The exposed edge of a β-sheet poses a particular chemical problem. Its backbone offers hydrogen bonds to any strand that lines up alongside, but a binder must also suit the side chains around it. Our target, a TonB C-terminal domain-containing protein from Bacteroidota, presents such a strand, with aromatic rings along it and a helix of mixed polar and greasy residues next door.

The target sequence is: MKKLICISIFFILSSISYAQKPVVTDEDVAIELVTKEMDEVFQSEDFLKKKNKKYADIKGKMVVDIGVIQSGKVATFFKVESDVTNIDFINFMSEYILTHKFKFKLQKKQRFKIRYTITF

The starting design is a 72-residue minibinder: MRLEIYIYAGQATPNSVPVTVIIDGRRLQAFIAKDEFRDIKKAAKNDEDVRRRVAKAFGLPDPDDYRLQYIN

In silico complex, binder last:
């Protein structure tokens, strides 16, 4: 019952496939969605509050390659370019990227490597 | 092209493993998710296969020459 609390809410909505993430097959669509969701992450109150607490003086841009797998999880983060070299800050940024779960899925066995520019 | 991959399992963050990628002498910083690395290790047949699968996860080309090193 406790394990089904969220599922019980979805029972009413299950006929509309509420629990199913959309499947994205086009790489250009995936780029657009990744960019939108990553922008939301790095403009979020949670990110800005923690950055301002420990890294308020760090400003610049970072170009990254984000590896998105079939489930919508992030598997890899590759730093292509960065204005900053502070390793603790780079690790801080990587945790926000690598823990993000996208609101879409890909086709079976599909992966996209998507380039994204972070402004901070 | 020469590709070296150094995996720093002993320096893992809560959700990732740091990886240094060296492409033709250029050092680049990367990270692989712990879940992804665990799945790679379970599927790999040997250390060579681990290196190949890690390179593939980063979208790197099939290298002519690469090394896999664990740093604790």
């Amino acid at each position: 019952m406790k394990k089904l609390i969220c599922i019980s809410i979805f029972f009413i909505l299950s006929s509309i496939s509420y629990a199913q993430k959309p499947v994205v097959t086009d790489e250009d669509v995936a780029i657009e969605l990744v960019t939108k969701e990553m922008d939301e992450v790095f403009q979020s109150e949670d990110f800005l509050k923690k950055k301002n607490k420990k890294y308020a003086d760090i400003k610049g841009k970072m170009v990254v390659d984000i590896g998105v797998i079939q489930s919508g999880k992030v598997a890899t983060f590759f730093k292509v370019e960065s204005d900053v070299t502070n390793i603790d800050f780079i690790n801080f940024m990587s945790e926000y990227i690598l823990t993000h779960k996208f609101k879409f899925k890909l086709q079976k066995k599909q992966r996209f490597k998507i380039r994204y520019t972070i402004t901070f | 092209m020469r590709l070296e991959i150094y995996i720093y399992a002993g320096q893992a963050t809560p959700n990732s493993v740091p990886v240094t990628v060296i492409i033709d002498g250029r050092r680049l910083q990367a990270f692989i998710a712990k879940d992804e690395f665990r799945d790679i290790k379970k599927a790999a047949k040997n250390d060579e296969d681990v290196r190949r699968r890690v390179a593939k996860a980063f979208g790197l080309p099939d290298p002519d020459d690469y090394r896999l090193q664990y740093i604790n």

None of these binders has been made or tested, so every structure and outcome here is computed.

In the starting model, the binder's third strand pairs with the target's, with backbone hydrogen bonds joining binder Q29, F31 and A33 to target K79, F77 and A75 respectively. Binder V21, L28, A30 and F58 gather around target F78. Each trial makes one change to the baseline, meaning the best design so far.

## Position 33, isoleucine

Would the A33I variant bind the target less well than the baseline? Yes, it is predicted to bind far less well. Binder A33 hydrogen-bonds to the backbone of target A75 and rests against that residue. With isoleucine, no reliable bound arrangement emerges, so there are no new contacts to inspect. A bulky, branched side chain may simply not fit where the strands meet. A33 stays.

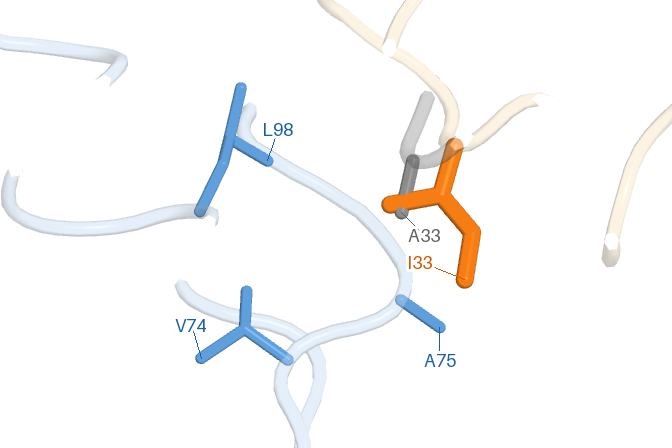
A33I beside target V74, A75 and L98, with the old side chain in gray, the new one in orange and target residues in blue. Only one of the repeated predictions is pictured each time, with dashes for its possible hydrogen bonds; a bond that most other predictions lack is treated as absent in the text.

## Position 58, valine

Should F58V be considered a gain-of-binding variant? No, the predicted loss is large. From the binder's second helix, F58 lies against target T76 and F78. Valine hardly reaches either, and binder F31 also loses contact with target L98. The site seems to need a side chain large enough to span the gap, and F58 is kept.

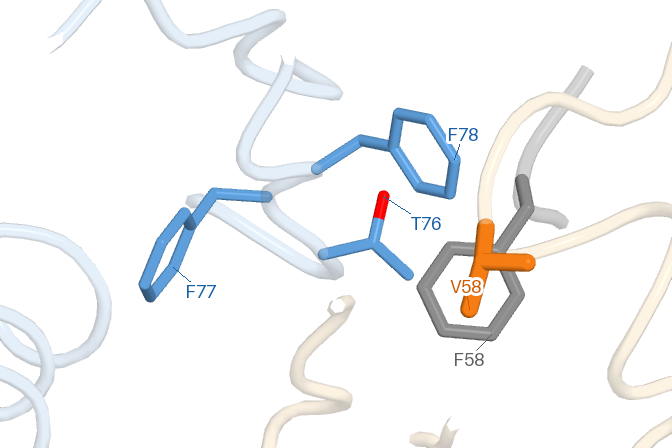
F58V with target T76, F77 and F78.

## Position 16, lysine

Would the S16K variant outcompete the baseline for the target? Yes, plausibly, and by a wide predicted margin. On the binder's second strand, serine only grazes the target helix. Lysine forms a salt bridge with target E95, hydrogen-bonds to S94 and the backbone of N91, and lies against L98.

Its long hydrocarbon stem and charged tip appear well matched to this mixed surface. Binder Q29 also gains a hydrogen bond to target K79, while binder T13 loses its bond to target E95 and binder F31 its contact with target I90. S16K joins the baseline.

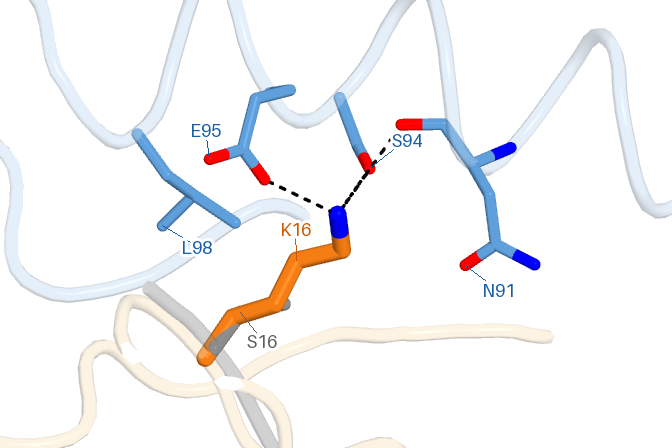
S16K with target N91, S94, E95 and L98.

## Position 36, aspartate

Would E36D weaken binding relative to this new baseline? Yes, predicted binding is much weaker. E36, in the binder's first helix, touches target A75 and forms a salt bridge with target R111. Aspartate keeps both interactions, and binder K16 adds packing against target S94, so the contacts do not explain the drop. The shorter side chain may make the bridge with poorer geometry. E36 stays.

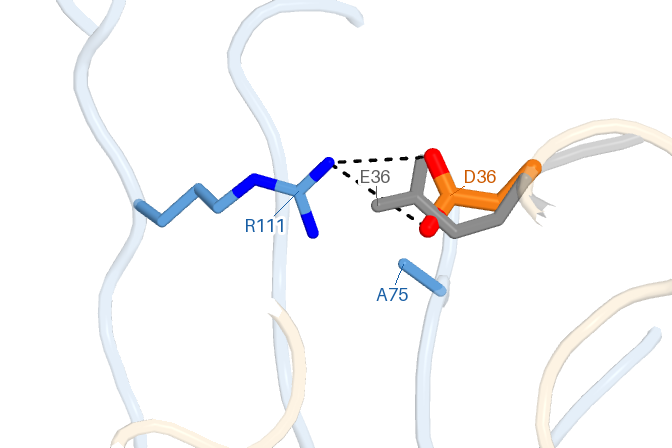
E36D with target A75 and R111.

## Position 36, leucine

Does E36L count as a gain-of-binding change? No, it brings a large computed loss and is set aside. Leucine still touches target A75 but cannot pair with R111. Binder K16 gains packing on target S94, while the binder loses Q29's extra hydrogen bond to target K79 and F31's contact with target N91. Greasy contact is apparently no substitute for a well-placed charge.

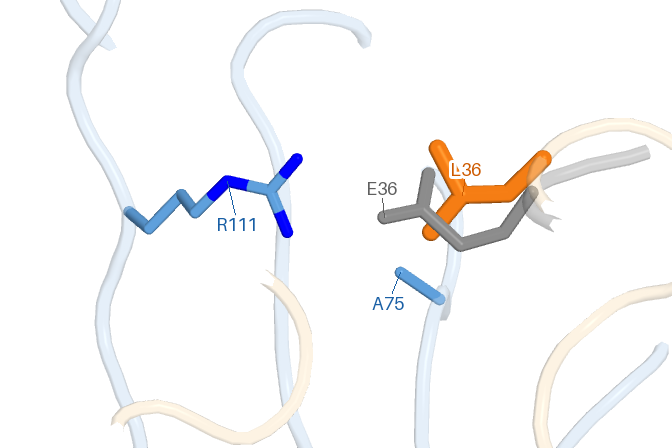
E36L with target A75 and R111.

## Position 36, glutamine

Would E36Q beat the baseline to the target? No, it is predicted to lose, though less heavily than aspartate or leucine. Glutamine has nearly glutamate's shape and retains the contact with target A75, but the salt bridge to R111 goes. Again binder K16 gains packing on target S94 and binder Q29 loses a hydrogen bond to target K79. Together, these substitutions suggest that both reach and negative charge matter, and glutamate remains.

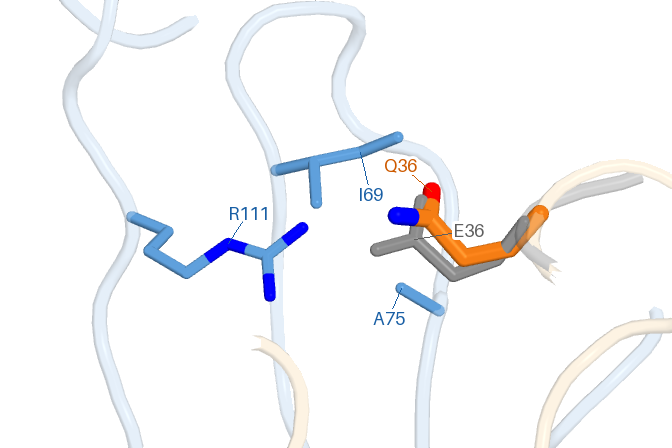
E36Q with target I69, A75 and R111.

## Position 31, isoleucine

Would the F31I variant bind less well than the baseline? Yes, the prediction is weaker binding. Binder F31 reaches from the paired strand to touch target F77, N91, S94 and L98. Isoleucine preserves the backbone hydrogen bond and the packing on F77 and L98, but lets go of N91 and S94. The broad ring probably fills the space between the target's strand and helix better, and it stays.

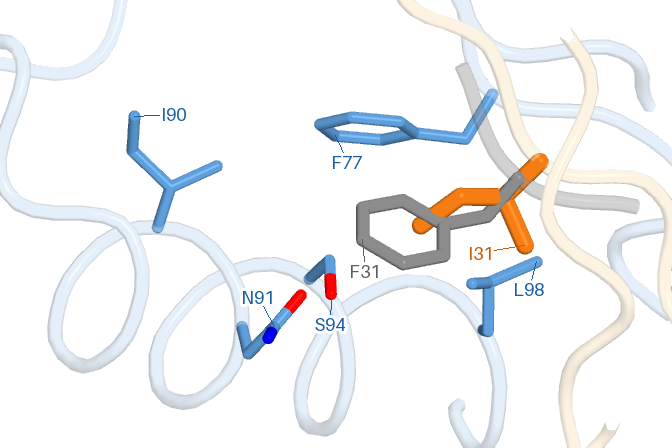
F31I with target F77, I90, N91, S94 and L98.

## Position 28, tyrosine

Should L28Y be considered a gain-of-binding variant? Yes, it gains predicted binding. At this position on the binder's third strand, leucine and tyrosine both sit against target F78. An aromatic ring may make a better partner for that phenylalanine, although the contacts alone do not show why. Binder Q29 loses its extra hydrogen bond to target K79, yet L28Y is carried forward alongside S16K.

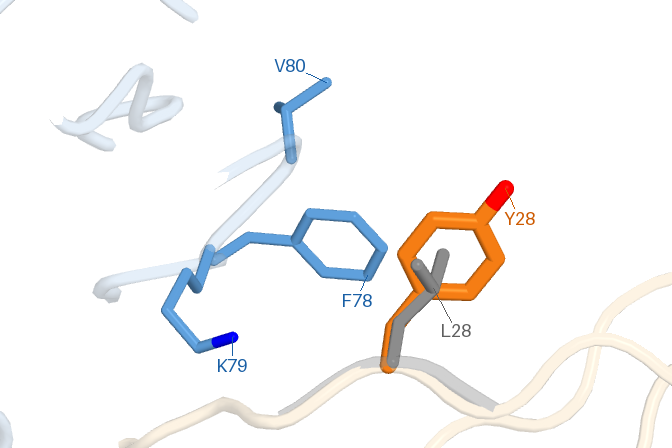
L28Y with target F78, K79 and V80.

## Position 15, isoleucine

Would the N15I variant outcompete the baseline? Plausibly not; they are predicted to be evenly matched. In a binder loop, N15 touches target E95 and T99 and hydrogen-bonds to E95. Isoleucine keeps the packing without the bond. Neighboring K16 adjusts, trading its hydrogen bonds to target S94 and the N91 backbone for another to N91 and packing on E95. The asparagine's bond looks dispensable, but with nothing gained, N15 stays.

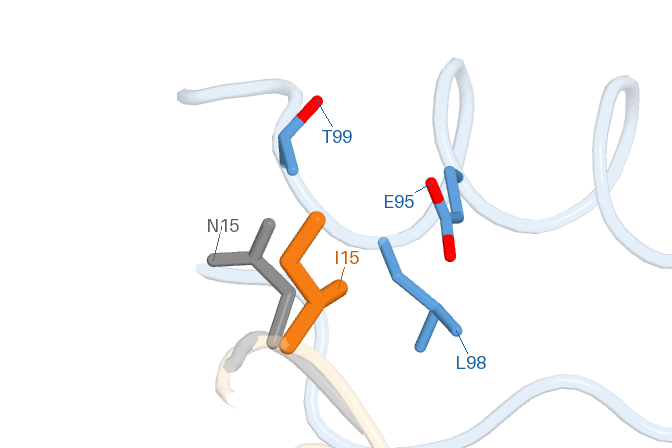
N15I with target E95, L98 and T99.

## Position 53, leucine

Would R53L loosen the binder's hold on the target? No, it is expected to bind about as well. Neither arginine nor leucine makes a lasting target contact from this spot in the binder's second helix, which fits the neutral result. The baseline is unchanged.

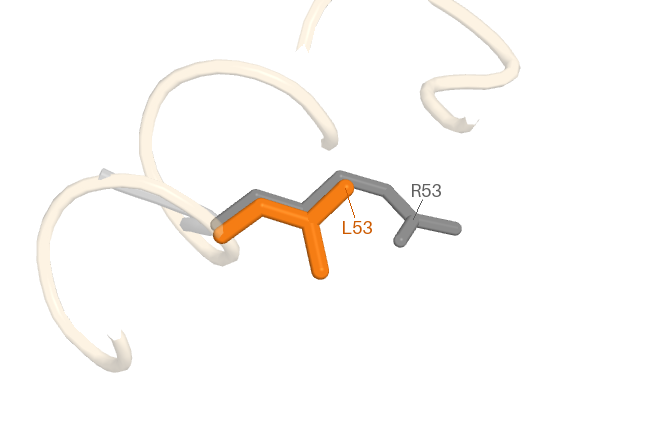
R53L, with no target residue near enough to be drawn.

## Position 30, methionine

Is A30M a gain-of-binding change? No, modelled binding falls sharply. Binder A30 sits within the paired strand, against target F78. Methionine still touches that ring, but binder V21 no longer does. Binder Q29 also loses contact with target I90, and binder G59 its backbone hydrogen bond to target K113. The longer side chain seems to wedge apart a snug interface, so alanine is retained.

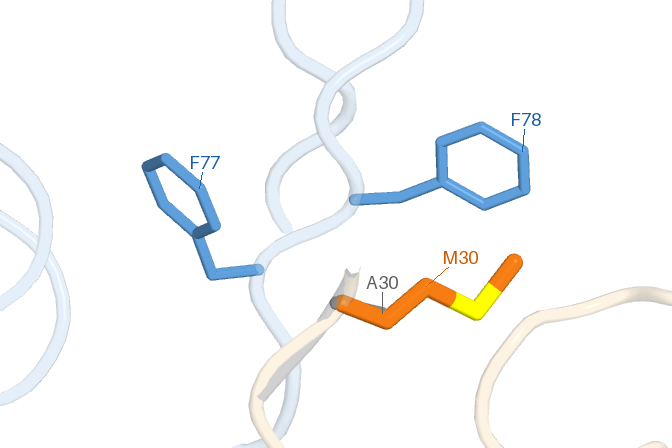
A30M with target F77 and F78.

## Position 15, tyrosine

Would N15Y win a competition with the baseline? Probably not, as their predicted binding is about equal. Tyrosine keeps asparagine's contact with target T99 but gives up both the packing and the hydrogen bond on E95. Binder K16 picks up packing on target E95 and a hydrogen bond to N91, which may compensate. This loop position appears tolerant, and N15 remains.

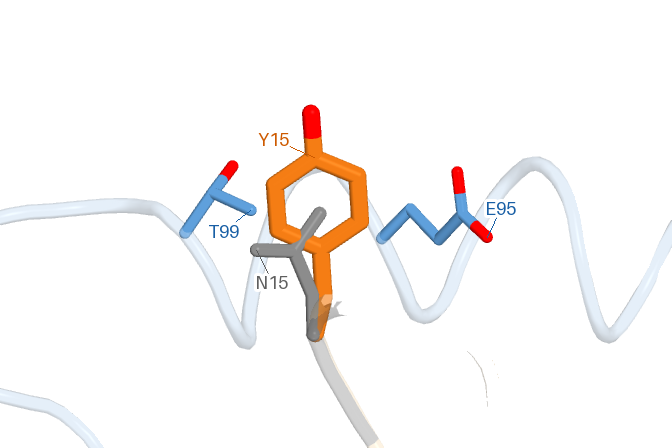
N15Y with target E95 and T99.

## Position 57, arginine

Would the A57R variant bind less well than the baseline? No, it is predicted to do about as well. A57, in the binder's second helix, only brushes target T76 and R111, and arginine puts a positive charge near the similarly charged R111.

Elsewhere, binder Q29 shifts its packing from target K79 and I90 to I87, and the backbone hydrogen bond to target K113 passes from binder G59 to F58. The interface may be absorbing any repulsion through small adjustments. The change is not kept.

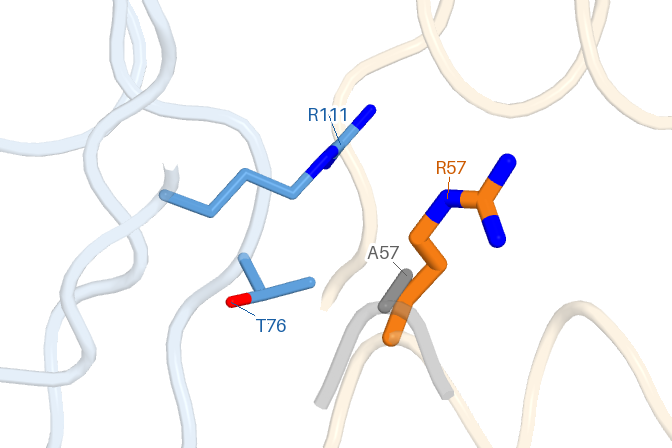
A57R with target T76 and R111.

## Position 30, lysine

Should A30K be counted as a gain in binding? No, it is a large predicted loss. Alanine tucks against target F78, whereas the lysine variant yields no trustworthy model of the complex. Read alongside methionine, this suggests too little room for a long side chain, perhaps with the added cost of burying a charge. A30 stays.

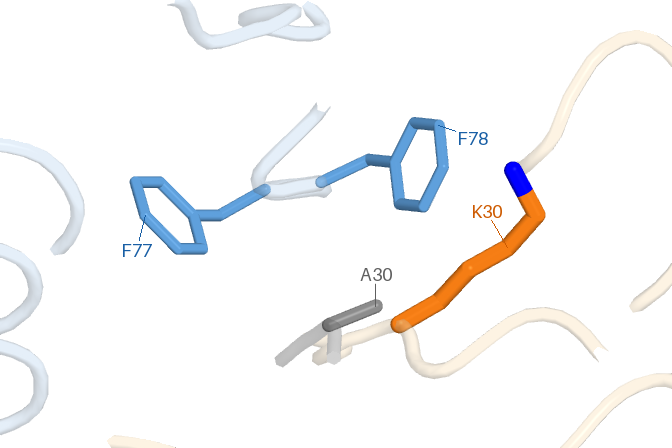
A30K with target F77 and F78.

## Position 51, valine

Would the R51V variant outcompete the baseline? Yes, the prediction is that it plausibly would. Neither residue makes steady contact with the target from this position in the binder's second helix, but binder A57 gains a backbone hydrogen bond to target T76. The benefit may be indirect, arising from how the helix settles, though the contacts leave the cause open. R51V enters the baseline.

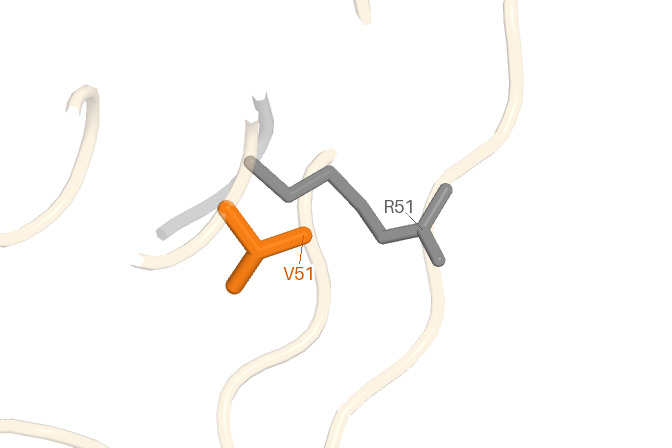
R51V, with no target residue close enough to show.

## Position 28, phenylalanine

Would Y28F weaken binding? No, computed binding is about the same. Removing tyrosine's hydroxyl leaves a ring that still rests on target F78. This supports the idea that the ring accounts for tyrosine's advantage over leucine. The baseline keeps Y28.

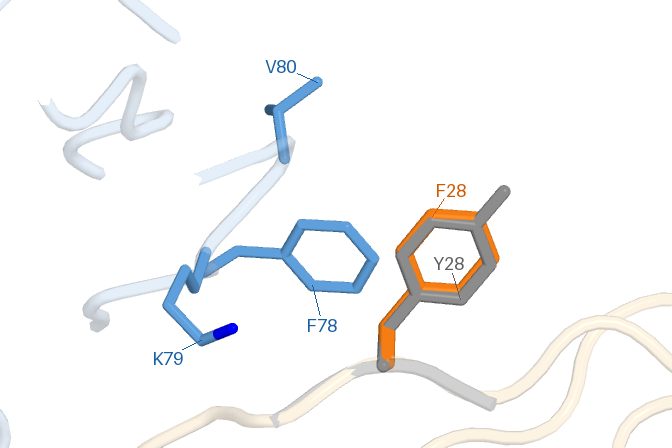
Y28F with target F78, K79 and V80.

## Position 58, tyrosine

Should F58Y be considered a gain-of-binding variant? No, its predicted effect is neutral. Tyrosine covers target T76 and F78 as phenylalanine does, and its hydroxyl adds no new contact. Either ring apparently supplies the reach that valine lacks. F58 stays.

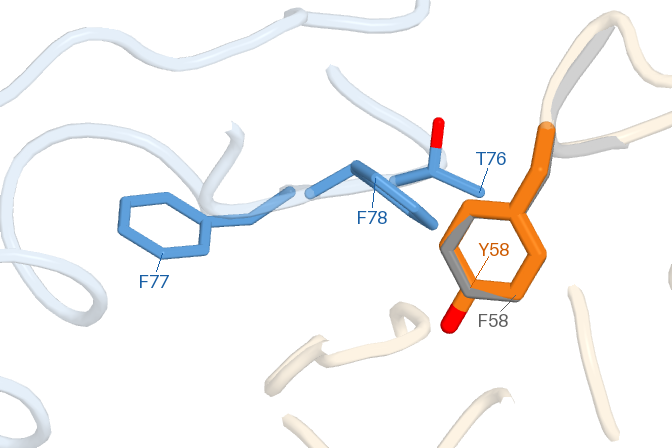
F58Y with target T76, F77 and F78.

## What this target wants

The best design overall carries S16K, L28Y and R51V. It is predicted to bind far better than the start, with a confidently modelled interface.

Its sequence is: MRLEIYIYAGQATPNKVPVTVIIDGRRYQAFIAKDEFRDIKKAAKNDEDVVRRVAKAFGLPDPDDYRLQYIN

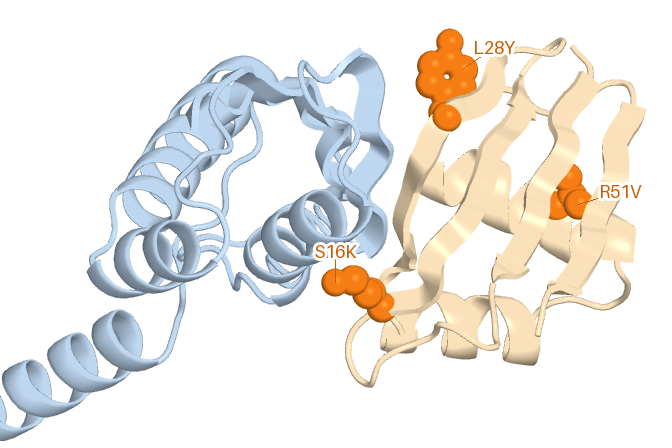
The whole final complex, with the target in pale blue, the binder in pale orange and the side chains that differ from the start as orange spheres.

The predictions favor a binder strand that pairs through positions 29, 31 and 33 with target K79, F77 and A75. Around target F78, they favor phenylalanine or tyrosine at binder positions 28 and 58, with a small alanine at 30. Phenylalanine at binder position 31 extends the packing to the target helix.

Two charged binder residues flank this core: lysine at 16 for target E95 and its neighbors, and glutamate at 36 for target R111. Away from direct contact, valine is preferred to arginine at binder position 51, while positions 15, 53 and 57 tolerate the changes tried without benefiting.

In the binder, the predictions argue against adding bulk at 30 or 33, swapping the rings at 31 or 58 for smaller branched side chains, and shortening or neutralizing the glutamate at 36.